# A nanobody interface with the UPF0235 protein F2922_05385

The target is the UPF0235 protein F2922_05385 from an Actinomycetes bacterium, or possibly one domain of it. Its binding site combines one face of a helix with neighbouring strands.

Target sequence: MRLAIRVKPGASRTEVGGLVGEEIAVAITAQAHDGEANMAAIAALAKALGIGKTRIRIVKGATFRSKVVEISLDPGARSEVMKKIWAMRTIPSHK

Starting binder, a 121-residue nanobody (VHH): DVQLVESGGGLVQAGGSLRLSCAASGFTLSNADMYWGRQAPGKGREWVSDIRRRGGKTYYASSVKGRFTISRDNAKNTLYLQMNNLKPEDTALYYCVKDKNPEVFSFEEVWGQGTQVTVSS

Structure prediction before any mutation:
Amino acid sequence: MRLAIRVKPGASRTEVGGLVGEEIAVAITAQAHDGEANMAAIAALAKALGIGKTRIRIVKGATFRSKVVEISLDPGARSEVMKKIWAMRTIPSHK
Amino acid sequence: DVQLVESGGGLVQAGGSLRLSCAASGFTLSNADMYWGRQAPGKGREWVSDIRRRGGKTYYASSVKGRFTISRDNAKNTLYLQMNNLKPEDTALYYCVKDKNPEVFSFEEVWGQGTQVTVSS
């Protein structure tokens, strides 16, 4: 499955959820250095979804804040991940 | 303009059944991945079920699997949710959702207004 995310580096705390436009916000404390920020965003998203970070890879936008990730799921894990992704929806007022 | 209009909600006793409908306009239903979601009092929005475009593969939340059935009628451009063996915890506002990008979950989505389902014990 593929998911659109917006990475927010340099945040005061790591936080996953809410929307920036149509993308799930992934706030990380790491700075905008592309290697460190990407690994931190993957780790934060993996923790939020309750899956191993090796199941998440960036497939689009590796050097941009707007990214597409691919999430490799066992068939039995899809329901829990979908539940968590839907729960990440909030009213767009997070800045 | 894409529009989704839900109907078929109501008050039902536990163990009862309801069939929800979602009338779609402005697009061909079989070309879109379609979802049922719900929002219960005091809870966030919950994914219930989805049906994939074309081949129509279906998926269900563990809490409704075996009780709910998602389907579509492409000739009527209408999505359905058959709900059997209803429980009080199924009480929620139910809504259908169209994803704008069928290959990527972005929250660029069209939502219906919802139809209320209330299950009394």
């Amino acid at each position: 499955m593929r998911l659109a995310i917006r990475v927010k580096p340099g945040a005061s705390r790591t936080e996953v959820g809410g929307l920036v436009g149509e993308e799930i916000a992934v706030a990380i404390t790491a700075q905008a250095h592309d290697g460190e920020a990407n690994m931190a965003a993957i780790a934060a998203l993996a923790k939020a979804l309750g899956i191993g970070k090796t199941r998440i890879r960036i497939v689009k936008g590796a050097t941009f804040r707007s990214k597409v990730v691919e999430i490799s799921l066992d068939p039995g894990a899809r329901s829990e991940v979908m539940k968590k992704i839907w729960a990440m929806r909030t009213i767009p007022s997070h800045k | 303009d894409v529009q989704l209009v839900e109907s078929g909600g109501g008050l039902v006793q536990a163990g009862g059944s309801l069939r929800l409908s979602c009338a779609a306009s402005g697009f061909t239903l079989s070309n879109a991945d379609m979802y049922w979601g719900r929002q219960a009092p005091g809870k966030g929005r919950e994914w219930v079920s989805d049906i994939r475009r074309r081949g129509g593969k279906t998926y269900y939340a563990s809490s409704v699997k075996g009780r709910f059935t998602i389907s579509r009628d492409n000739a009527k451009n209408t999505l359905y949710l058959q709900m059997n063996n209803l429980k009080p915890e199924d009480t929620a506002l139910y809504y259908c959702v169209k994803d704008k990008n069928p290959e990527v979950f972005s929250f660029e989505e069209v939502w219906g207004q919802g139809t209320q389902v209330t299950v009394s014990s």

All structures and effects on binding come from a predictive model's assessment of the interface, and none is measured. Numbering is sequential along each chain rather than by an antibody scheme. Residues belong to the binder unless assigned to the target. Each round modifies the running best, and only improvements are carried forward.

## CDR2 and the target's first strand

Round 1 combines Asp50Gln, Tyr59Glu and Val104Met. In CDR2, Asp50 forms a salt bridge with target Arg78 and Tyr59 rests against that arginine, while Val104 in CDR3 contacts target Leu3, Ala4 and Val68. Introducing these substitutions greatly decreases predicted affinity. No reliable pose emerges, and the three effects cannot be separated.

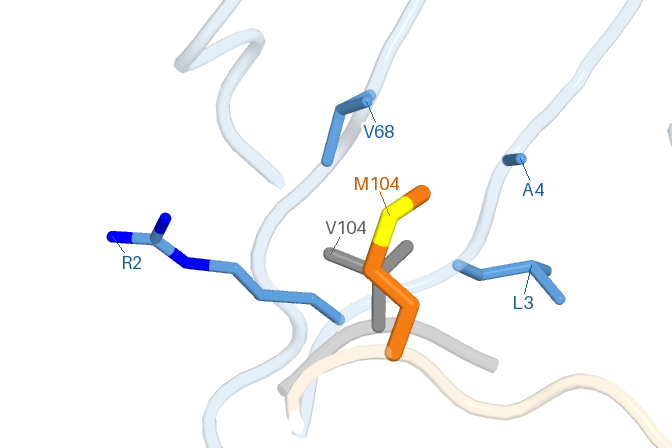
Val104Met near target Arg2, Leu3, Ala4 and Val68, with the old side chain gray, the new one orange and target residues blue. Dashes in these pictures mark polar contacts in a single prediction; only those that persist from model to model count as bonds in the text.

Round 2 tests Asp50Ala alone, replacing the salt-bridge partner of target Arg78. At first assessment, it seems to hurt modelled binding severely. The binder cannot be placed with confidence, which suggests that the carboxylate helps anchor it to the helix.

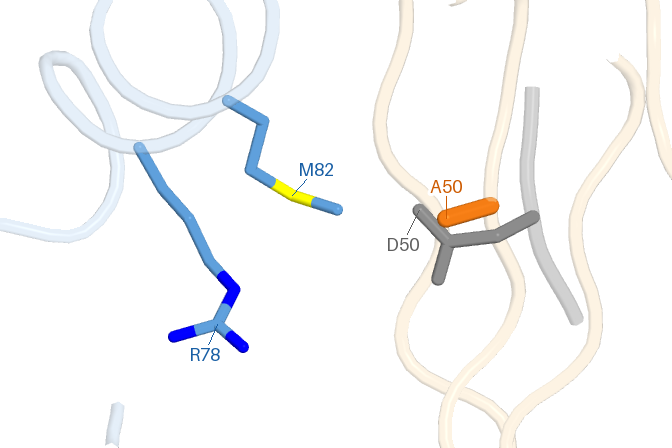
Asp50Ala beside target Arg78 and Met82.

Round 3 pairs Lys57Thr with Glu103Gly. Lys57 in CDR2 has no persistent target contact, and Glu103 in CDR3 only grazes target Arg2. If both are made, the binder is predicted to bind better, and it becomes the running best. Neither position gains a contact, and Phe105 leaves target Met82, so the contacts do not explain the improvement.

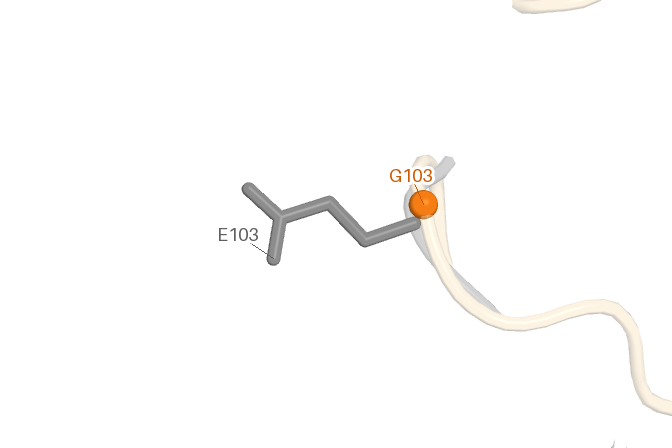
Glu103Gly, with no target residue near enough to draw.

Round 4 makes Asp50Glu, Tyr59Phe and Phe105Ile. The first two positions engage target Arg78. Phe105 in CDR3 forms backbone hydrogen bonds with target Arg2 and Ala4 and lies against target Leu3, Ile85 and Trp86. With these substitutions, affinity is expected to fall sharply. The arginine contacts and backbone bonds persist, but Ile105 trades target Ile85 and Trp86 for Met82, and Val97 leaves target Trp86. Poorer helix packing may contribute, although no substitution is isolated.

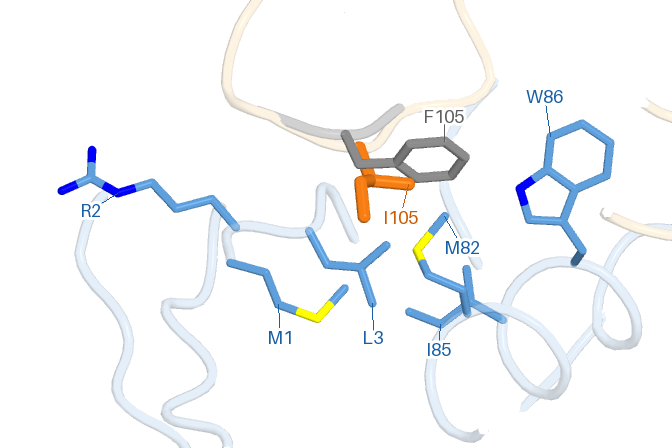
Phe105Ile among target Leu3, Met82, Ile85 and Trp86.

Round 5 applies Tyr59Arg and the reversion Gly103Glu, at positions that respectively lean on target Arg78 and brush target Arg2. Introducing the pair greatly lowers computed affinity. No dependable pose remains. Because the starting design accommodates Glu103, repulsion between Arg59 and target Arg78 is the likelier cause.

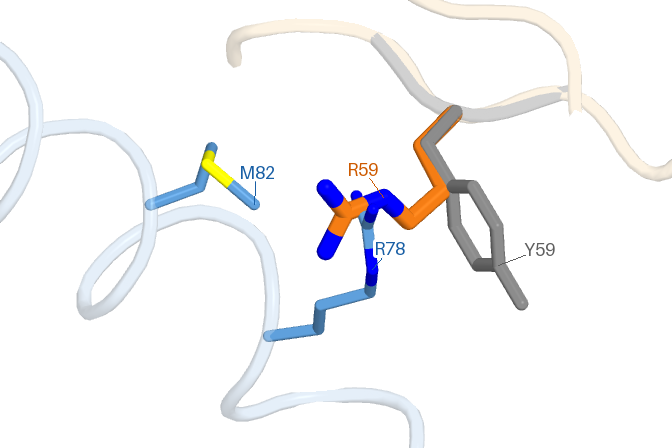
Tyr59Arg near target Arg78 and Met82, with the variant superimposed on the earlier design's pose.

## Around target Glu22 and Arg78

Round 6 tests Glu108Asn in CDR3, where the glutamate lies against Glu22 in a target loop. On evaluation, it appears to help predicted binding, and it joins the running best. Asn108 keeps the contact, while Val97 and Trp111 part from target Trp86 and Arg89, respectively. A neutral amide probably suits this acidic neighbour better than another carboxylate does.

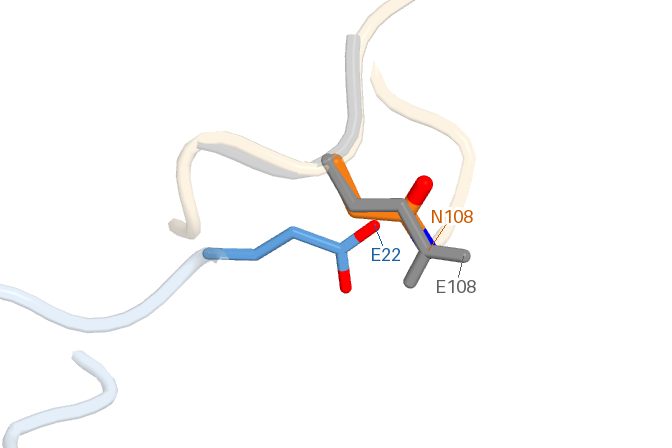
Glu108Asn beside target Glu22.

Round 7 makes Arg52Gln in CDR2, where the arginine sits near the likewise positive target Arg78. If this substitution is made, the binder is predicted to bind worse. Gln52 scarcely reaches that residue, and the two contacts lost in round 6 return. Neither these contacts nor the removal of a like charge explains the decline.

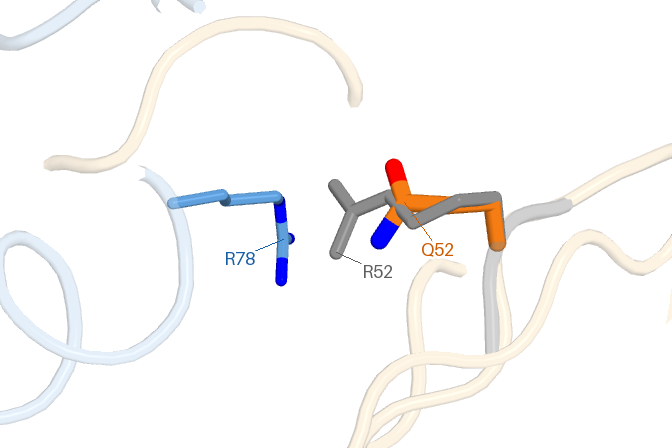
Arg52Gln beside target Arg78.

Round 8 combines Tyr35Val, Gly103Tyr and Asn108Asp. Tyr35 in CDR1 contacts target Trp86, Gly103 skims target Arg2, and Asn108 meets target Glu22. In this case, affinity is expected to drop steeply. Val35 and Tyr103 keep those partners, but Asp108 puts a negative charge beside target Glu22. Phe105 loses target Leu3 and Trp86, and the latter gains contacts from Arg45, Tyr95 and Val97. Both repulsion and rearranged packing may contribute.

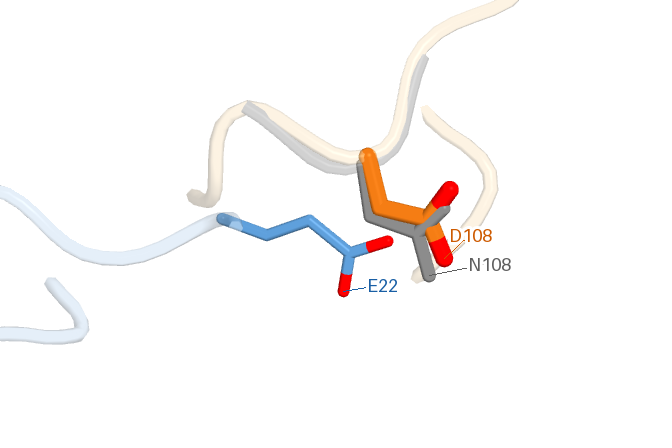
Asn108Asp beside target Glu22.

Round 9 tests Phe107Leu in CDR3. Phe107 nestles among target Leu19, Glu22, Ile24, Ile85 and Arg89, with a backbone hydrogen bond to that glutamate. Introducing leucine greatly decreases predicted affinity. The hydrogen bond survives, but contact with both target isoleucines is lost, suggesting that the smaller side chain underfills a hydrophobic pocket between strands and helix.

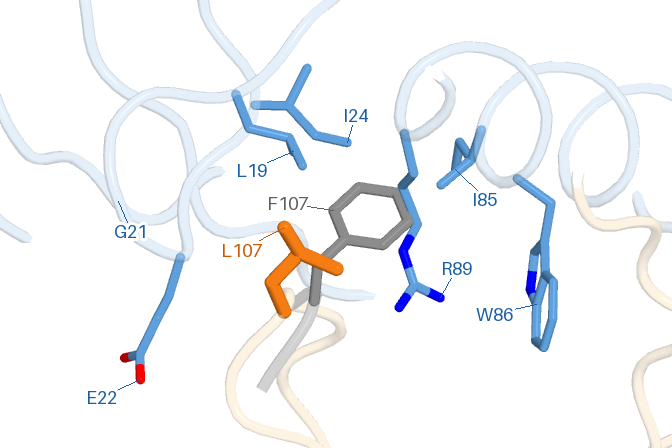
Phe107Leu among target Leu19, Glu22, Ile24, Ile85 and Arg89.

Round 10 makes Tyr59His, Phe105Ser and Asn108Arg. Tyr59 contacts target Arg78, Phe105 spans the target's first strand and helix, and Asn108 adjoins target Glu22. At first sight, the set seems to hurt modelled binding badly. No credible pose is found. Loss of the Phe105 ring is a plausible cause, but the other substitutions may share responsibility.

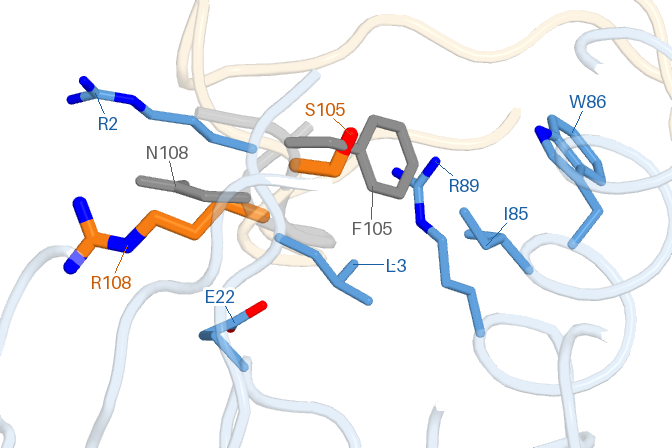
Phe105Ser and Asn108Arg with target Arg2, Leu3, Glu22, Ile85, Trp86 and Arg89.

## CDR3 and the helix face at target Trp86

Round 11 combines Arg52Gln, Gly55Ser and Glu109Phe. Arg52 lies near target Arg78, Gly55 in CDR2 has no stable target contact, and Glu109 in CDR3 forms a salt bridge with target Arg89. If all three are made, the binder is expected to bind better, and they enter the running best. Phe109 exchanges the salt bridge for packing against target Trp86, and Phe105 regains target Met82. Gln52 only grazes target Arg78, and Ser55 finds no partner. Since Arg52Gln alone is unfavorable, the new aromatic contact is the likeliest source of the gain.

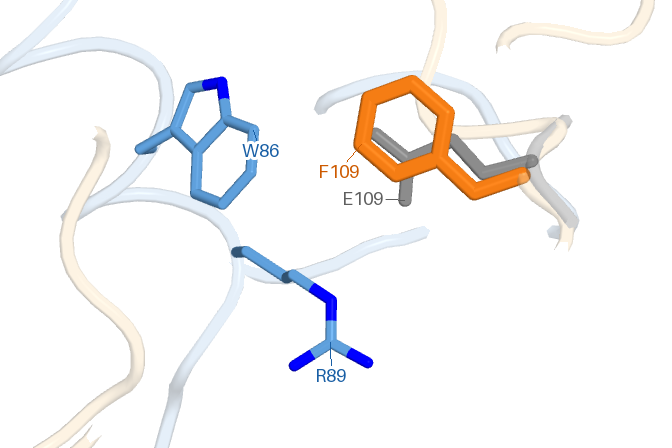
Glu109Phe beside target Trp86 and Arg89.

Round 12 applies Gly103Asn, Phe105His and Phe109Leu. Gly103 brushes target Arg2, Phe105 bonds to the first strand while contacting target Leu3, Met82 and Ile85, and Phe109 meets target Trp86. With these substitutions, affinity is predicted to decrease. Asn103 remains peripheral, His105 holds no steady contact, and Leu109 merely skims target Glu22 and Arg89. Val104 also loses target Arg2. Replacing both phenyl rings probably loosens CDR3, despite added contacts from Val97 and Phe107.

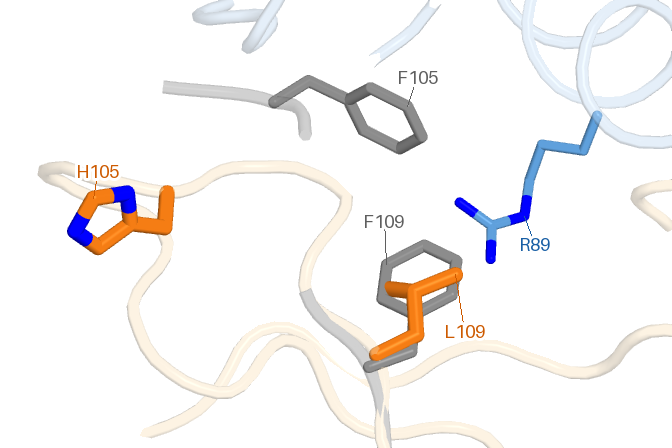
Phe105His and Phe109Leu with target Arg89, the old binder superimposed on the new pose.

Round 13 makes Tyr35Phe, Tyr59Leu and Phe109Lys. Tyr35 and Phe109 both contact target Trp86, and Tyr59 contacts target Arg78. Introducing the three lowers computed affinity. Phe35 keeps its partner and Leu59 touches target Arg78 and Ser79, but Lys109 makes no lasting contact and the Asp50 salt bridge disappears. Either loss could account for the result.

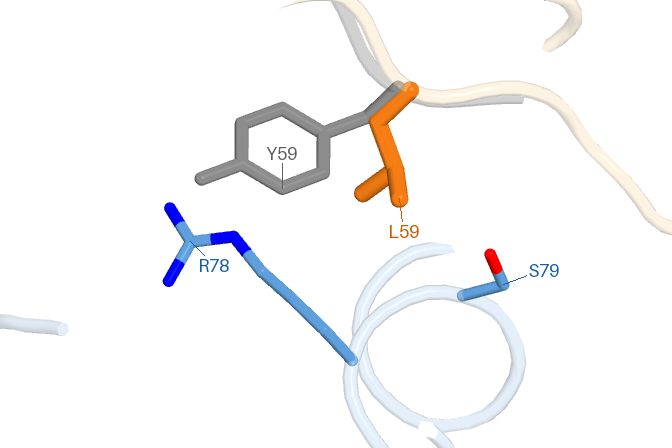
Tyr59Leu beside target Arg78 and Ser79.

Round 14 tests the single reversion Phe109Glu, replacing the ring that lies against target Trp86. Assessed alone, it appears to hurt predicted binding. The salt bridge to target Arg89 returns and Val97 regains target Trp86, but Phe105 loses target Met82 and Phe107 loses target Trp86. This isolates a benefit of Phe109, whose ring may also support the packing of its neighbours.

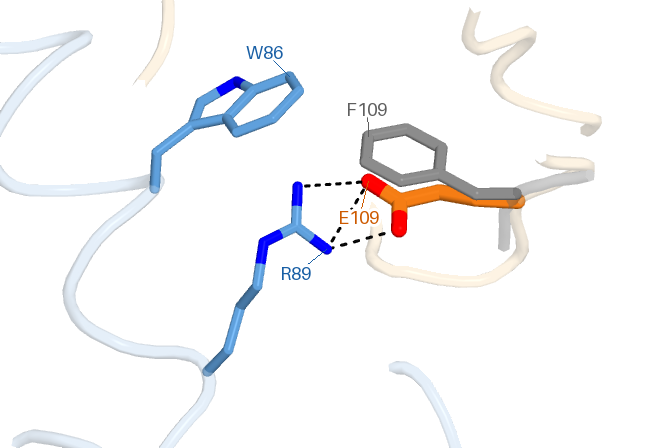
Phe109Glu beside target Trp86 and Arg89.

Round 15 pairs Gly103Met with Ser106Gln in CDR3. Gly103 has only marginal contact with target Arg2, as does Ser106 with target Ala4 and Glu22. If both are made, the binder is predicted to bind far worse. Neither new residue steadily engages the target, and Val104 loses target Arg2, although Val97 gains target Trp86. The longer side chains may disturb the shape of the loop, but the contacts alone do not explain so large a decline.

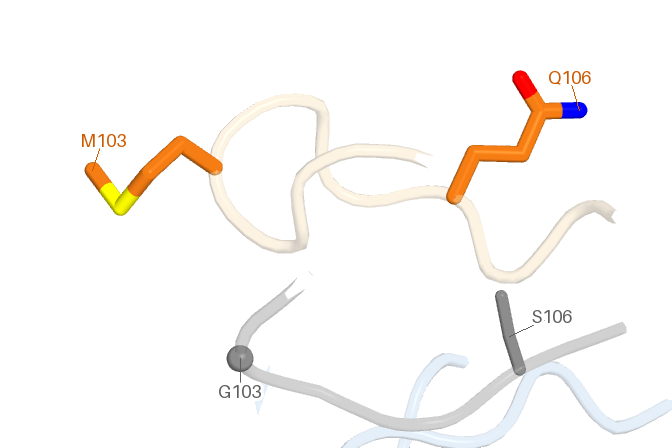
Ser106Gln and Gly103Met, with the old binder superimposed on the new pose and no target residue near enough to draw.

Round 16 combines Arg54Gly, Phe105His and Phe109Leu. Arg54 in CDR2 has no regular target partner, Phe105 bridges the first strand and helix, and Phe109 contacts target Trp86. In this event, affinity is expected to decrease. Gly54 stays unengaged, and Leu109 hardly reaches target Arg89. His105 keeps the backbone bonds and contacts target Met1 and Met82, but loses target Leu3 and Ile85. As in round 12, reduced hydrophobic packing is a reasonable inference.

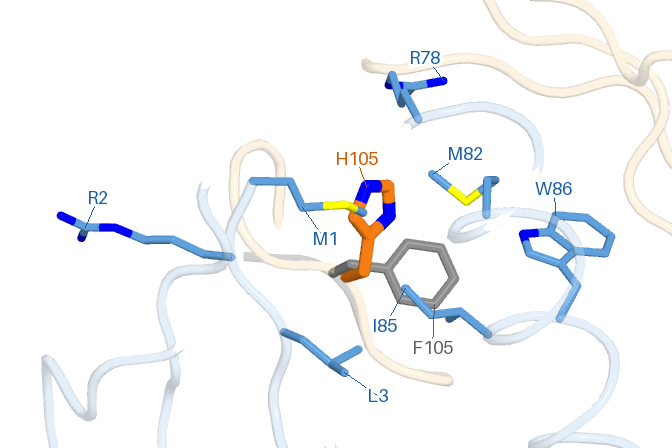
Phe105His among target Met1, Arg2, Leu3, Met82 and Ile85.

## The interface as a whole

The best design overall is that of round 11, carrying Arg52Gln, Gly55Ser, Lys57Thr, Glu103Gly, Glu108Asn and Glu109Phe. It is predicted to bind far better than the starting design, with a confidently modelled interface.

Final sequence: DVQLVESGGGLVQAGGSLRLSCAASGFTLSNADMYWGRQAPGKGREWVSDIQRRSGTTYYASSVKGRFTISRDNAKNTLYLQMNNLKPEDTALYYCVKDKNPGVFSFNFVWGQGTQVTVSS

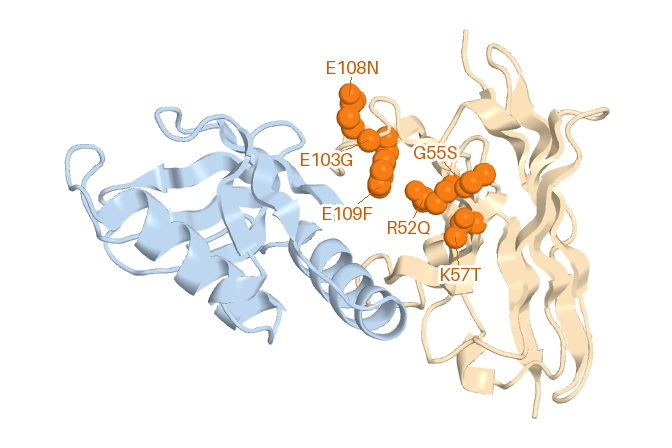
The final complex, with the target pale blue, the binder pale orange and side chains that differ from the start shown as orange spheres.

The predictions favor a hydrophobic, aromatic CDR3 that links the target's strands to its helix. Val104 covers target Ala4 and Val68, and Phe105 pairs its backbone with target Arg2 and Ala4 while reaching the helix. Single substitutions support Phe107 against target Ile24 and Ile85, and Phe109 against target Trp86. Tyr35, Trp47 and Trp111 also surround that tryptophan.

At the charged edges, the predictions favor an acidic Asp50 opposite target Arg78, with Tyr59 alongside, and a neutral Asn108 beside target Glu22. They disfavor removing the Asp50 carboxylate, shrinking Phe107, and placing an acid at position 108 or 109. Replacing Tyr59 or Phe105, or enlarging Gly103 or Ser106, also looks unfavorable, although that evidence comes only from combined substitutions.